Side-chain replacements in an antibody Fv against a rhodanese-like protein

Target sequence: MAAVPPVPLPLKALVPPPSAPTVSLPELRSLLASGRARLFDVRSREEAAAGTIPGALNIPVSELESALQMEPAAFKALYSAEKPEPEDENLVFFCQMGKRGFQATQLAQGLGYTGARNYTGAYREWFEKEG

Starting Fv: VH: QVQLQQSDAELVKPGASVKISCKASGYTFTKYLMHWVKQKPEQGLEWIGYIRPSYGKAKYNEKFKGKATLTADKSSSTAYMQLNSLTSEDSAVYFCKMQYVEYWGQGTTLTVSS VL: DIVMTQSQKFMSTSLGNRVSVTCKASQNVFNFFAWFQQKPGQSPKTLIYSISYRASGVPDRFTGSGSGTDFTLTINNVQSEDLAEYFCQQHRGGRLTFGGGTKLEIK

Here is the predicted structure of the unmutated complex.
């Protein structure tokens, strides 16, 4: 007999926002120039190793929920960066084409990070226009 | 079914401390922020702060730093707010509140009277 | 902090009427905005979240609208059970601020 853990009750009142706030490439440039954004590359480690947006921290989307729930010291040990706080603004998530970035933004907002934003142009746009 | 069950009303004397509890059920307690809110008649609602129960870090409205201390006990799925050095200005109804818009506790009335 | 202003402290209406409660934010709060109903002696209850989405169990005569800094809760066909106080809330940046409330009275 396999014991299946109880699934948490469906929490309709805990829905993530219906849409995630986005950031355009011009706005992203401005935020980076002023030091007001933190970038998170949620692609695989292999994708990020092949090139990423300068200054981005790679946290594969598969790890993000656990990463945002771990203690700050454990986060720093694993990712070599300070863990974001729920009050932080302009936590910008991106992936290759936009889908994983949207998923990451919703996930972060569901964990209380209302400053999470999706760079919808993603690495494809960045590479074409900045690279 | 999500429920936030708060401790009973308190009647205390000035200068005392009180600890209000908020027991969560029906969801994964450690996953979401727990906020605390003060309501006085005619004064509306004031945010006190939040705690992240997974590792106990709290953030406070500057107005309540030194007045309120937020803690959480993961094993009992219970959040706590301690209020120190009570005065009549602390008489209010206090709510725990899951995250941002989701669920409110039933409220705990605190009366500080000599 | 982001200041939430409800300029109407009291509103009086008759059964069946339409009323609108307004709320203004001192800066853009995007869709991190909600309306709560509080009946006398009770805790607040979520009516509307993310500007316009009704919480489970809220009658469709309650609607939310607005954007950015200006928000409206509209109650159509007011019923006697709508006697309550209505608060707006923003949660941009993880910090909560609330409007001062609007008390709805029924003549």
């Amino acid at each position: 007999m396999a014991a299946v853990p109880p699934v948490p009750l469906p929490l309709k009142a805990l829905v993530p926002p219906p849409s995630a706030p986005t950031v355009s490439l011009p706005e992203l440039r401005s935020l980076l120039a002023s030091g007001r954004a933190r970038l998170f590359d949620v692609r695989s480690r292999e994708e990020a190793a092949a090139g990423t947006i300068p200054g981005a921290l790679n946290i594969p989307v598969s790890e993000l929920e656990s990463a945002l729930q771990m203690e700050p010291a454990a986060f720093k040990a694993l990712y070599s960066a300070e863990k974001p706080e729920p009050e932080d603004e302009n936590l910008v998530f991106f992936c290759q084409m936009g889908k994983r970035g949207f998923q990451a933004t919703q996930l972060a907002q569901g964990l209380g990070y209302t400053g999470a934003r999706n760079y919808t142009g993603a690495y494809r746009e960045w590479f074409e226009k900045e690279g | 079914q999500v429920q936030l069950q708060q401790s009973d009303a308190e009647l205390v004397k000035p200068g005392a401390s009180v600890k209000i509890s908020c027991k969560a059920s029906g969801y994964t307690f450690t996953k979401y922020l727990m906020h605390w809110v003060k309501q006085k008649p005619e004064q509306g609602l004031e945010w006190i702060g939040y705690i992240r129960p997974s590792y106990g870090k709290a953030k406070y409205n500057e107005k309540f730093k030194g007045k309120a201390t937020l803690t959480a006990d993961k094993s009992s799925s219970t959040a706590y707010m301690q209020l120190n050095s009570l005065t009549s200005e602390d008489s209010a109804v206090y709510f725990c509140k899951m995250q941002y818009v989701e669920y409110w506790g039933q409220g705990t009335t605190l009366t500080v009277s000599s | 902090d982001i200041v939430m202003t409800q300029s109407q402290k009291f509103m009086s209406t008759s059964l069946g009427n339409r009323v609108s409660v307004t709320c203004k934010a001192s800066q853009n709060v995007f869709n991190f905005f909600a309306w709560f109903q509080q009946k006398p002696g009770q805790s607040p209850k979520t009516l509307i979240y993310s500007i316009s989405y009704r919480a489970s169990g809220v009658p469709d005569r309650f609607t939310g609208s607005g954007s950015g800094t200006d928000f409206t809760l509209t109650i159509n066909n007011v019923q006697s059970e709508d006697l309550a106080e209505y608060f707006c809330q923003q949660h941009r940046g993880g910090r909560l601020t609330f409007g001062g409330g609007t008390k709805l009275e029924i003549k």

The target is thiosulfate sulfurtransferase/rhodanese-like domain-containing protein 1, isoform X1, from Galeopterus variegatus. All structures and binding effects here come from computation, and none is measured. Binder residues carry H: or L: for the heavy or light chain, target residues have no prefix, and numbering runs sequentially along each chain.

The site includes helical residues around E65 and L111, an acidic loop from E85 to E89, a loop around T114, and a proline-rich stretch near the N-terminus. The heavy chain makes most of the starting contacts, while CDR-L3 reaches E89 and T114. Each step is compared with the current lead, initially the starting Fv.

1. H:R52Y/H:S54T/L:S50G sends computed binding sharply down. In the lead's CDR-H2, H:R52 and H:S54 hydrogen-bond to the backbones of L111 and Q69, respectively, while L:S50 only grazes P17. The variant cannot be placed reliably, so losing those bonds is a plausible cause, but the three replacements cannot be separated.

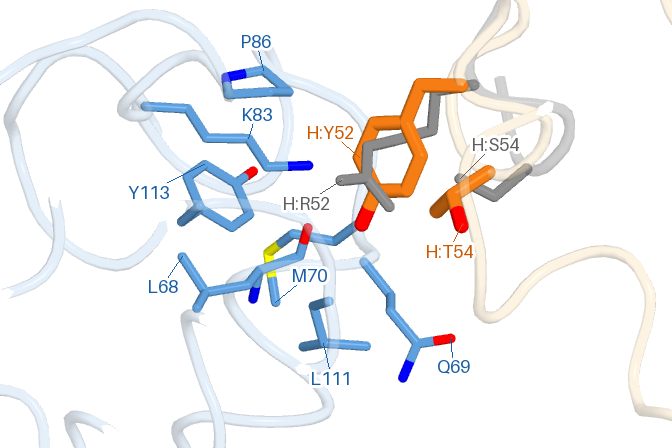
H:R52Y/H:S54T overlaid on the lead's pose near Q69, P86 and L111, with old side chains gray, new ones orange and target residues blue. Here and below, any dashes link polar atoms that lie close in one sampled model; a bond that most other predictions lack is treated as absent in the text.

2. With H:Y32N/L:G93H, predicted binding is much weaker. H:Y32 in CDR-H1 rests against L11 and L14, and the L:G93 backbone in CDR-L3 hydrogen-bonds to T114. No dependable structure emerges. Asparagine may cover the leucines poorly, or histidine may crowd the loop.

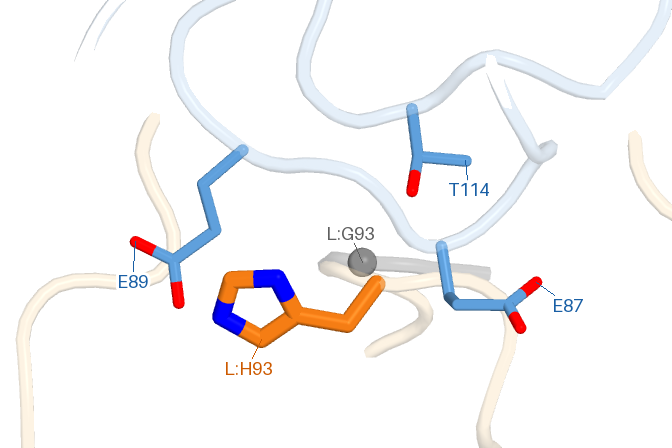
L:G93H beside E87, E89 and T114.

3. L:Y49I/L:G93D is predicted to destabilize the complex severely. Framework residue L:Y49 only brushes K12 and V15, whereas L:G93 bonds to T114. Aspartate could be repelled by nearby E87 and E89, although the paired replacement and an uncertain pose leave that a guess.

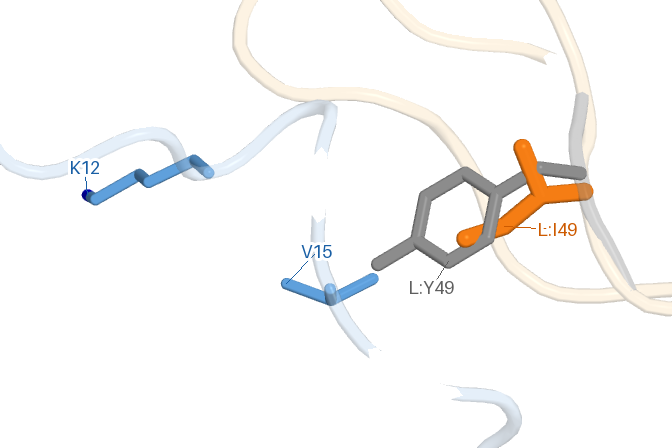
L:Y49I superimposed on the lead's pose, with K12 and V15.

4. H:Y55F is predicted to be very harmful. This CDR-H2 tyrosine lies against M70, E71 and P72 and hydrogen-bonds to K83. Phenylalanine removes only the hydroxyl, which suggests that the K83 bond matters and the ring alone is insufficient. The variant's own contacts are unresolved.

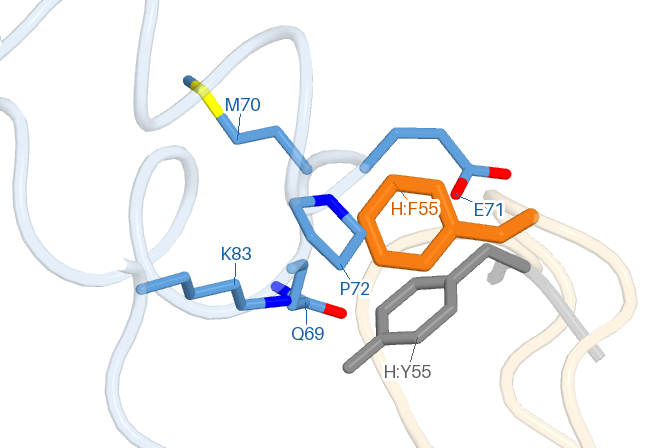
H:Y55F among M70, E71, P72 and K83.

5. Computed binding drops steeply with H:K31E/L:Y53S. H:K31 in CDR-H1 forms a salt bridge with E65 and leans on L111, while L:Y53 in CDR-L2 scarcely reaches P18. Putting a negative charge opposite E65 is the likelier problem, but there is no trustworthy pose to check.

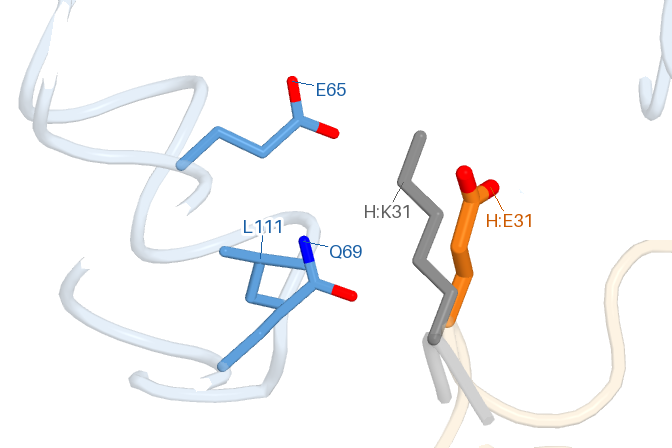
H:K31E laid over the lead's pose, near E65, Q69 and L111.

6. L:G94A makes predicted binding much stronger, and this variant becomes the current lead. The CDR-L3 residue keeps its backbone hydrogen bond to T114 and now also nestles against P86 and E87. One added methyl group apparently fills a small gap, outweighing the lost contact between L:F32 and Q109.

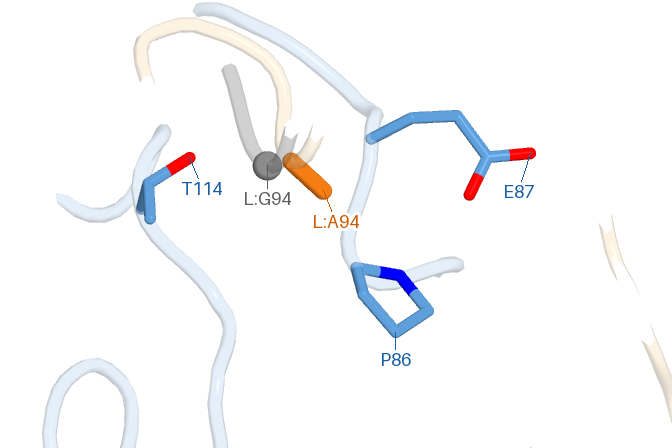
L:G94A with P86, E87 and T114.

7. For H:Y55K, computed binding goes far down. Lysine lacks the flat ring that covers M70, E71 and P72, and it would bring a positive charge toward K83 in place of a hydroxyl. Either could explain why the model finds no convincing arrangement.

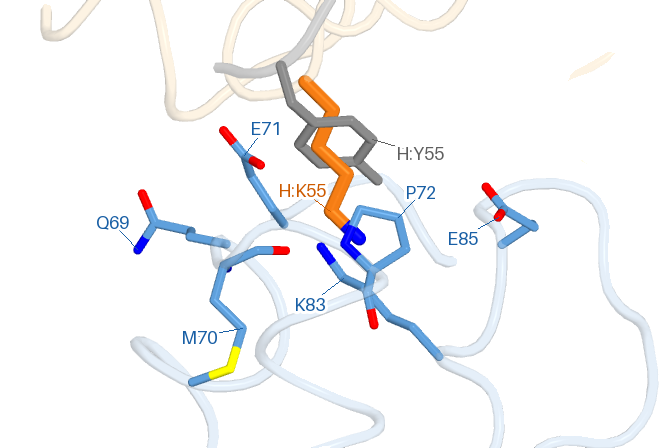
H:Y55K overlaid on the lead's pose beside M70, E71, P72 and K83.

8. H:R52Y, now on its own, is predicted to destabilize the complex greatly. The tyrosine settles against P86, the hydrogen bond to the L111 backbone disappears, and the binder shifts. Arginine's long reach and hydrogen-bond donors suit a backbone carbonyl, and ring packing seems a poor substitute. This replacement could also account for step 1.

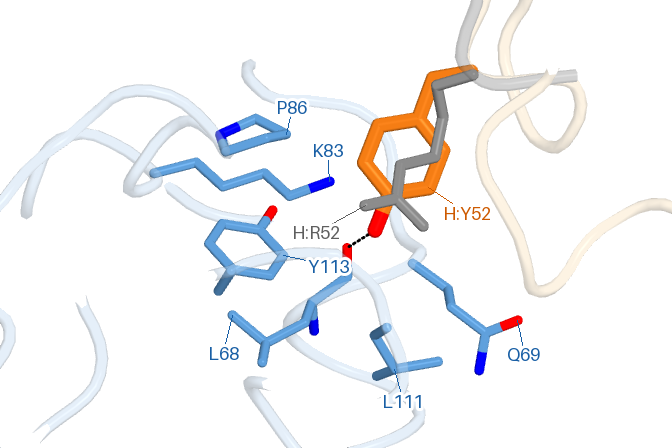
H:R52Y near P86, L111 and Y113.

9. Predicted binding is weaker with H:K31S. Serine only skims E65, Q69 and L111, giving up lysine's salt bridge and packing. The binder moves: H:Y100 in CDR-H3 trades its contacts with G112 and T114 for G110, and L:F32 regains Q109. Lysine's charge and length may therefore help position other loops too.

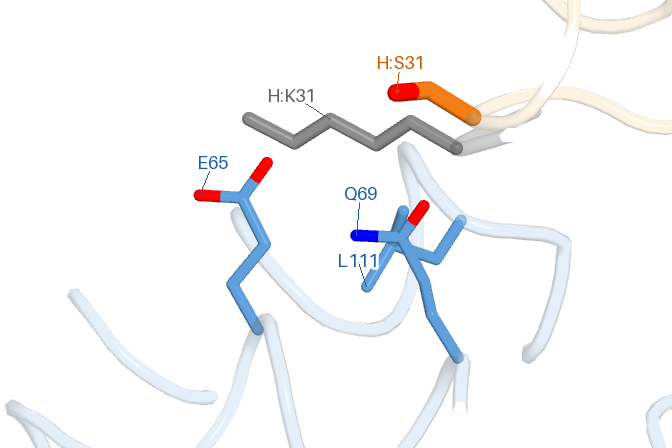
H:K31S facing E65, Q69 and L111.

10. H:L33N/H:Q99W/L:A94K is predicted to be highly harmful. In the lead, H:L33 and L:A94 both touch P86, and H:Q99 hydrogen-bonds to the G110 backbone. Asparagine sacrifices a nonpolar surface, while tryptophan and lysine may be too large. With no reliable pose, none can be singled out.

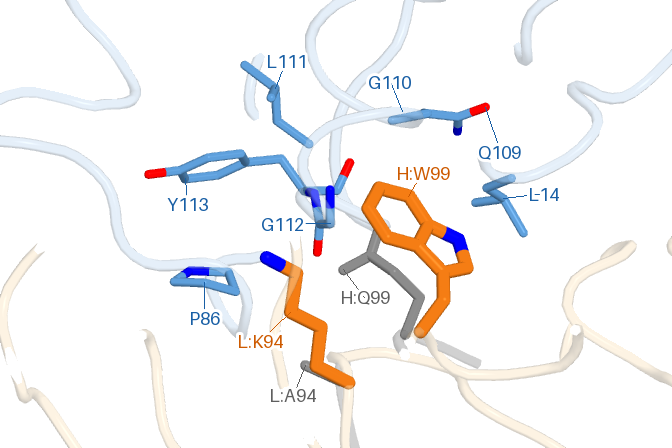
H:Q99W/L:A94K superimposed on the lead's pose, with P86, G110 and G112.

11. H:Y27L/H:Y55G/L:Y53F leaves predicted binding far weaker. H:Y27 in CDR-H1 contacts L11, and L:Y53 has no lasting partner. The new contacts are uncertain, but glycine removes the entire H:Y55 side chain, which steps 4 and 7 make the main suspect.

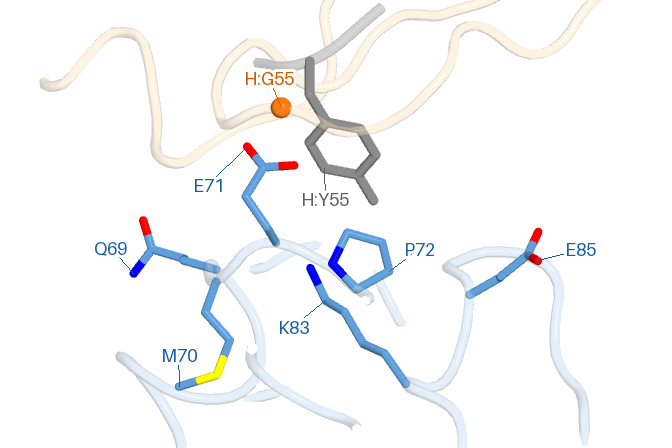
H:Y55G next to M70, E71, P72 and K83.

12. H:K57S/L:Y53N is predicted to be harmless but no real help, so the lead stays. Serine gives up the CDR-H2 salt bridge from H:K57 to E85, and neither L:Y53 nor L:N53 holds the target steadily. The bridge seems dispensable, as is common when water competes for the charges.

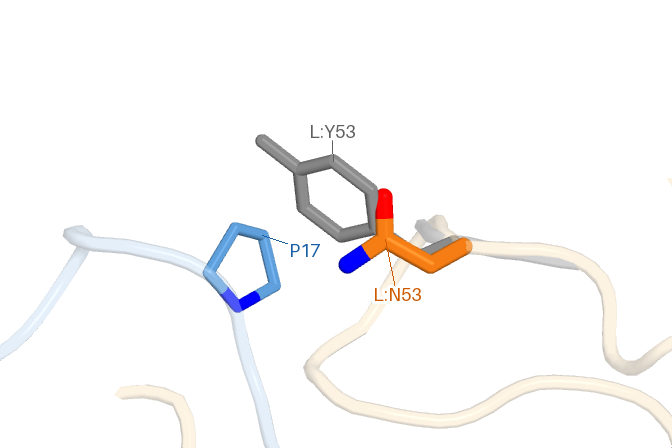
L:Y53N near P17, with the lead overlaid on the variant's pose.

13. Computed binding falls a long way with H:R52S. Serine is probably too short to reach the L111 backbone as arginine does, and no well-defined complex results. Both a small polar residue and a large aromatic one have now fared badly here.

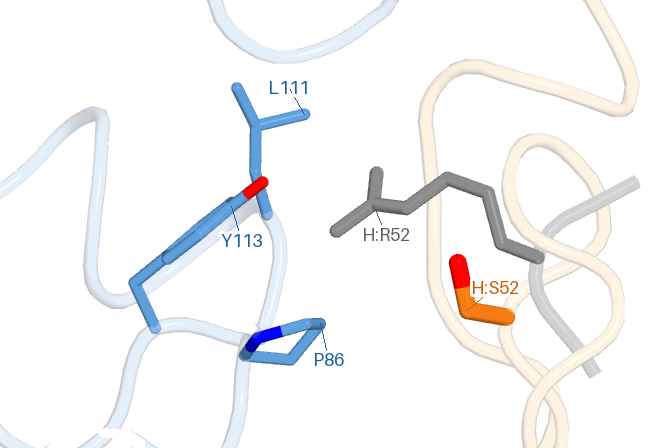
H:R52S with P86, L111 and Y113.

14. L:N31D/L:Y49W is predicted to stabilize the complex, and both replacements are carried forward. As the pose adjusts, L:W49 extends the tyrosine's V15 contact to P16, and L:D31 in CDR-L1 lightly touches S19, where asparagine had no steady partner. A broader ring plausibly suits this proline-rich stretch, though neither replacement is tested alone.

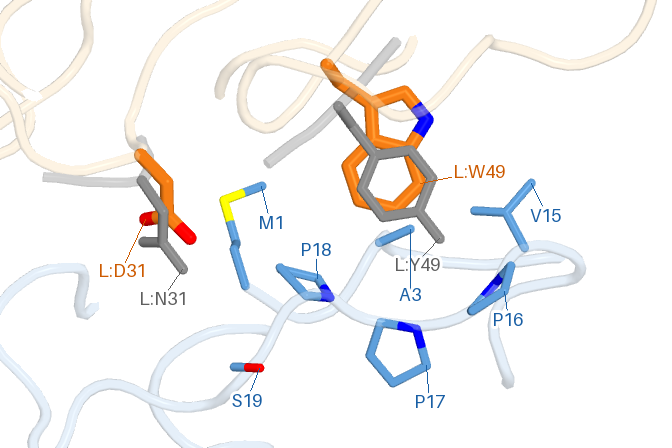
L:N31D/L:Y49W along V15, P16, P17 and S19.

15. With L:F32N/L:R92N/L:G93A, computed binding goes up, and all three join the current lead. L:N32 exchanges packing against T114 for a hydrogen bond to its backbone. L:N92 loses the E89 salt bridge but hydrogen-bonds to R117 through both side chain and backbone, and pairs backbone to backbone with G115. L:A93 sits against E87 and E89 in place of glycine's bond to T114. The binder shifts, bringing H:L33 onto G112 and L:F30 onto P21 and R117, while H:S54 loses its Q69 bond and L:A94 leaves E87. The new hydrogen bonds may drive the gain, but the credit belongs to the set.

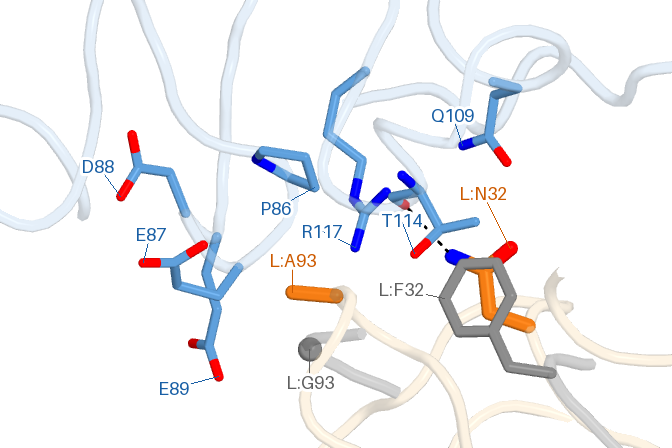
L:F32N/L:G93A near E87, E89, T114 and R117.

16. Predicted binding is much weaker after H:S54N/L:F30P. By now H:S54 hardly meets Q69, whereas L:F30 covers P21 and R117. Proline would remove that aromatic surface and could distort CDR-L1. The variant has no clear placement, however, and the asparagine may contribute.

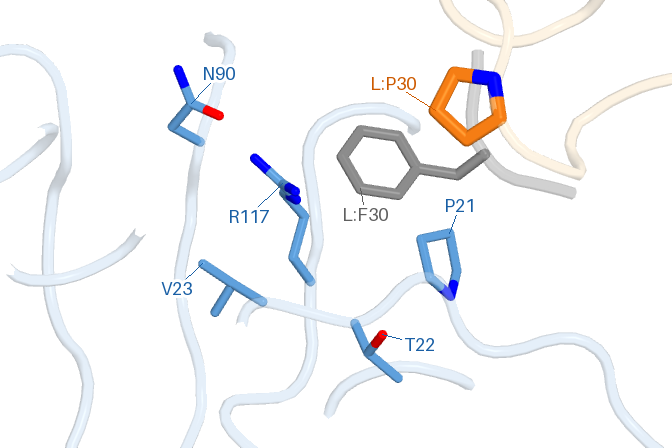
L:F30P beside P21, T22, V23 and R117.

17. H:K57L leaves computed binding about level and is not kept. The E85 salt bridge goes, and leucine finds no stable contact in exchange. As in step 12, that charge pair appears to add little.

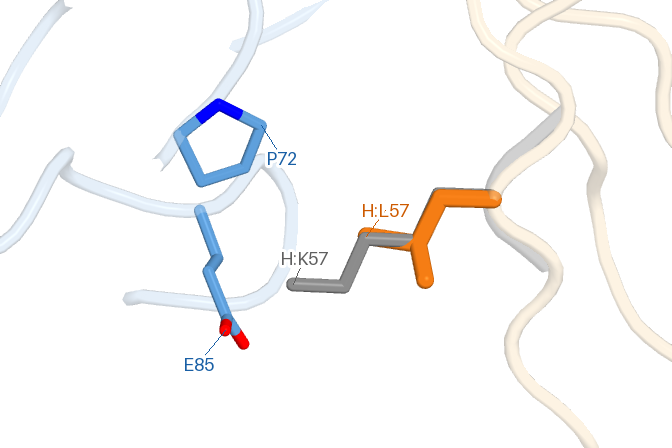
H:K57L with P72 and E85.

The best design is the lead from step 15, whose predicted binding is far stronger than the starting Fv's. It carries L:N31D/L:F32N/L:Y49W/L:R92N/L:G93A/L:G94A with an unchanged heavy chain. In its confidently modelled interface, L:D31 hydrogen-bonds to S19, L:W49 lies on P16 and P17, and L:A94 both packs against P86 and bonds to its backbone.

Final Fv: VH: QVQLQQSDAELVKPGASVKISCKASGYTFTKYLMHWVKQKPEQGLEWIGYIRPSYGKAKYNEKFKGKATLTADKSSSTAYMQLNSLTSEDSAVYFCKMQYVEYWGQGTTLTVSS VL: DIVMTQSQKFMSTSLGNRVSVTCKASQNVFDNFAWFQQKPGQSPKTLIWSISYRASGVPDRFTGSGSGTDFTLTINNVQSEDLAEYFCQQHNAARLTFGGGTKLEIK

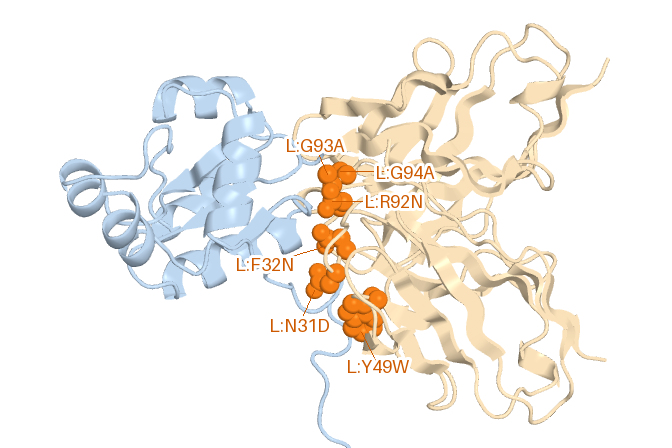
The final complex, with the target pale blue, the binder pale orange and side chains that differ from the start as orange spheres.

On the heavy chain, the predictions favor a long hydrogen-bond donor at H:R52 for the L111 backbone, a ring with a hydroxyl at H:Y55 for M70 to P72 and K83, and a long positive side chain at H:K31 for E65. Single replacements support each of these. H:K57, despite its salt bridge, tolerates change.

On the light chain, they favor a small nonpolar side chain against the acidic loop, most clearly L:A94 at P86. Support comes only from combinations for L:A93 beside it, for neutral amides at L:N32 and L:N92 facing T114 to R117, and for the broad L:W49 ring with L:D31 along the proline-rich stretch. The predictions argue against replacing the three heavy-chain anchors and, less certainly, against proline in place of L:F30 or bulky or charged residues in place of L:A93 and L:A94.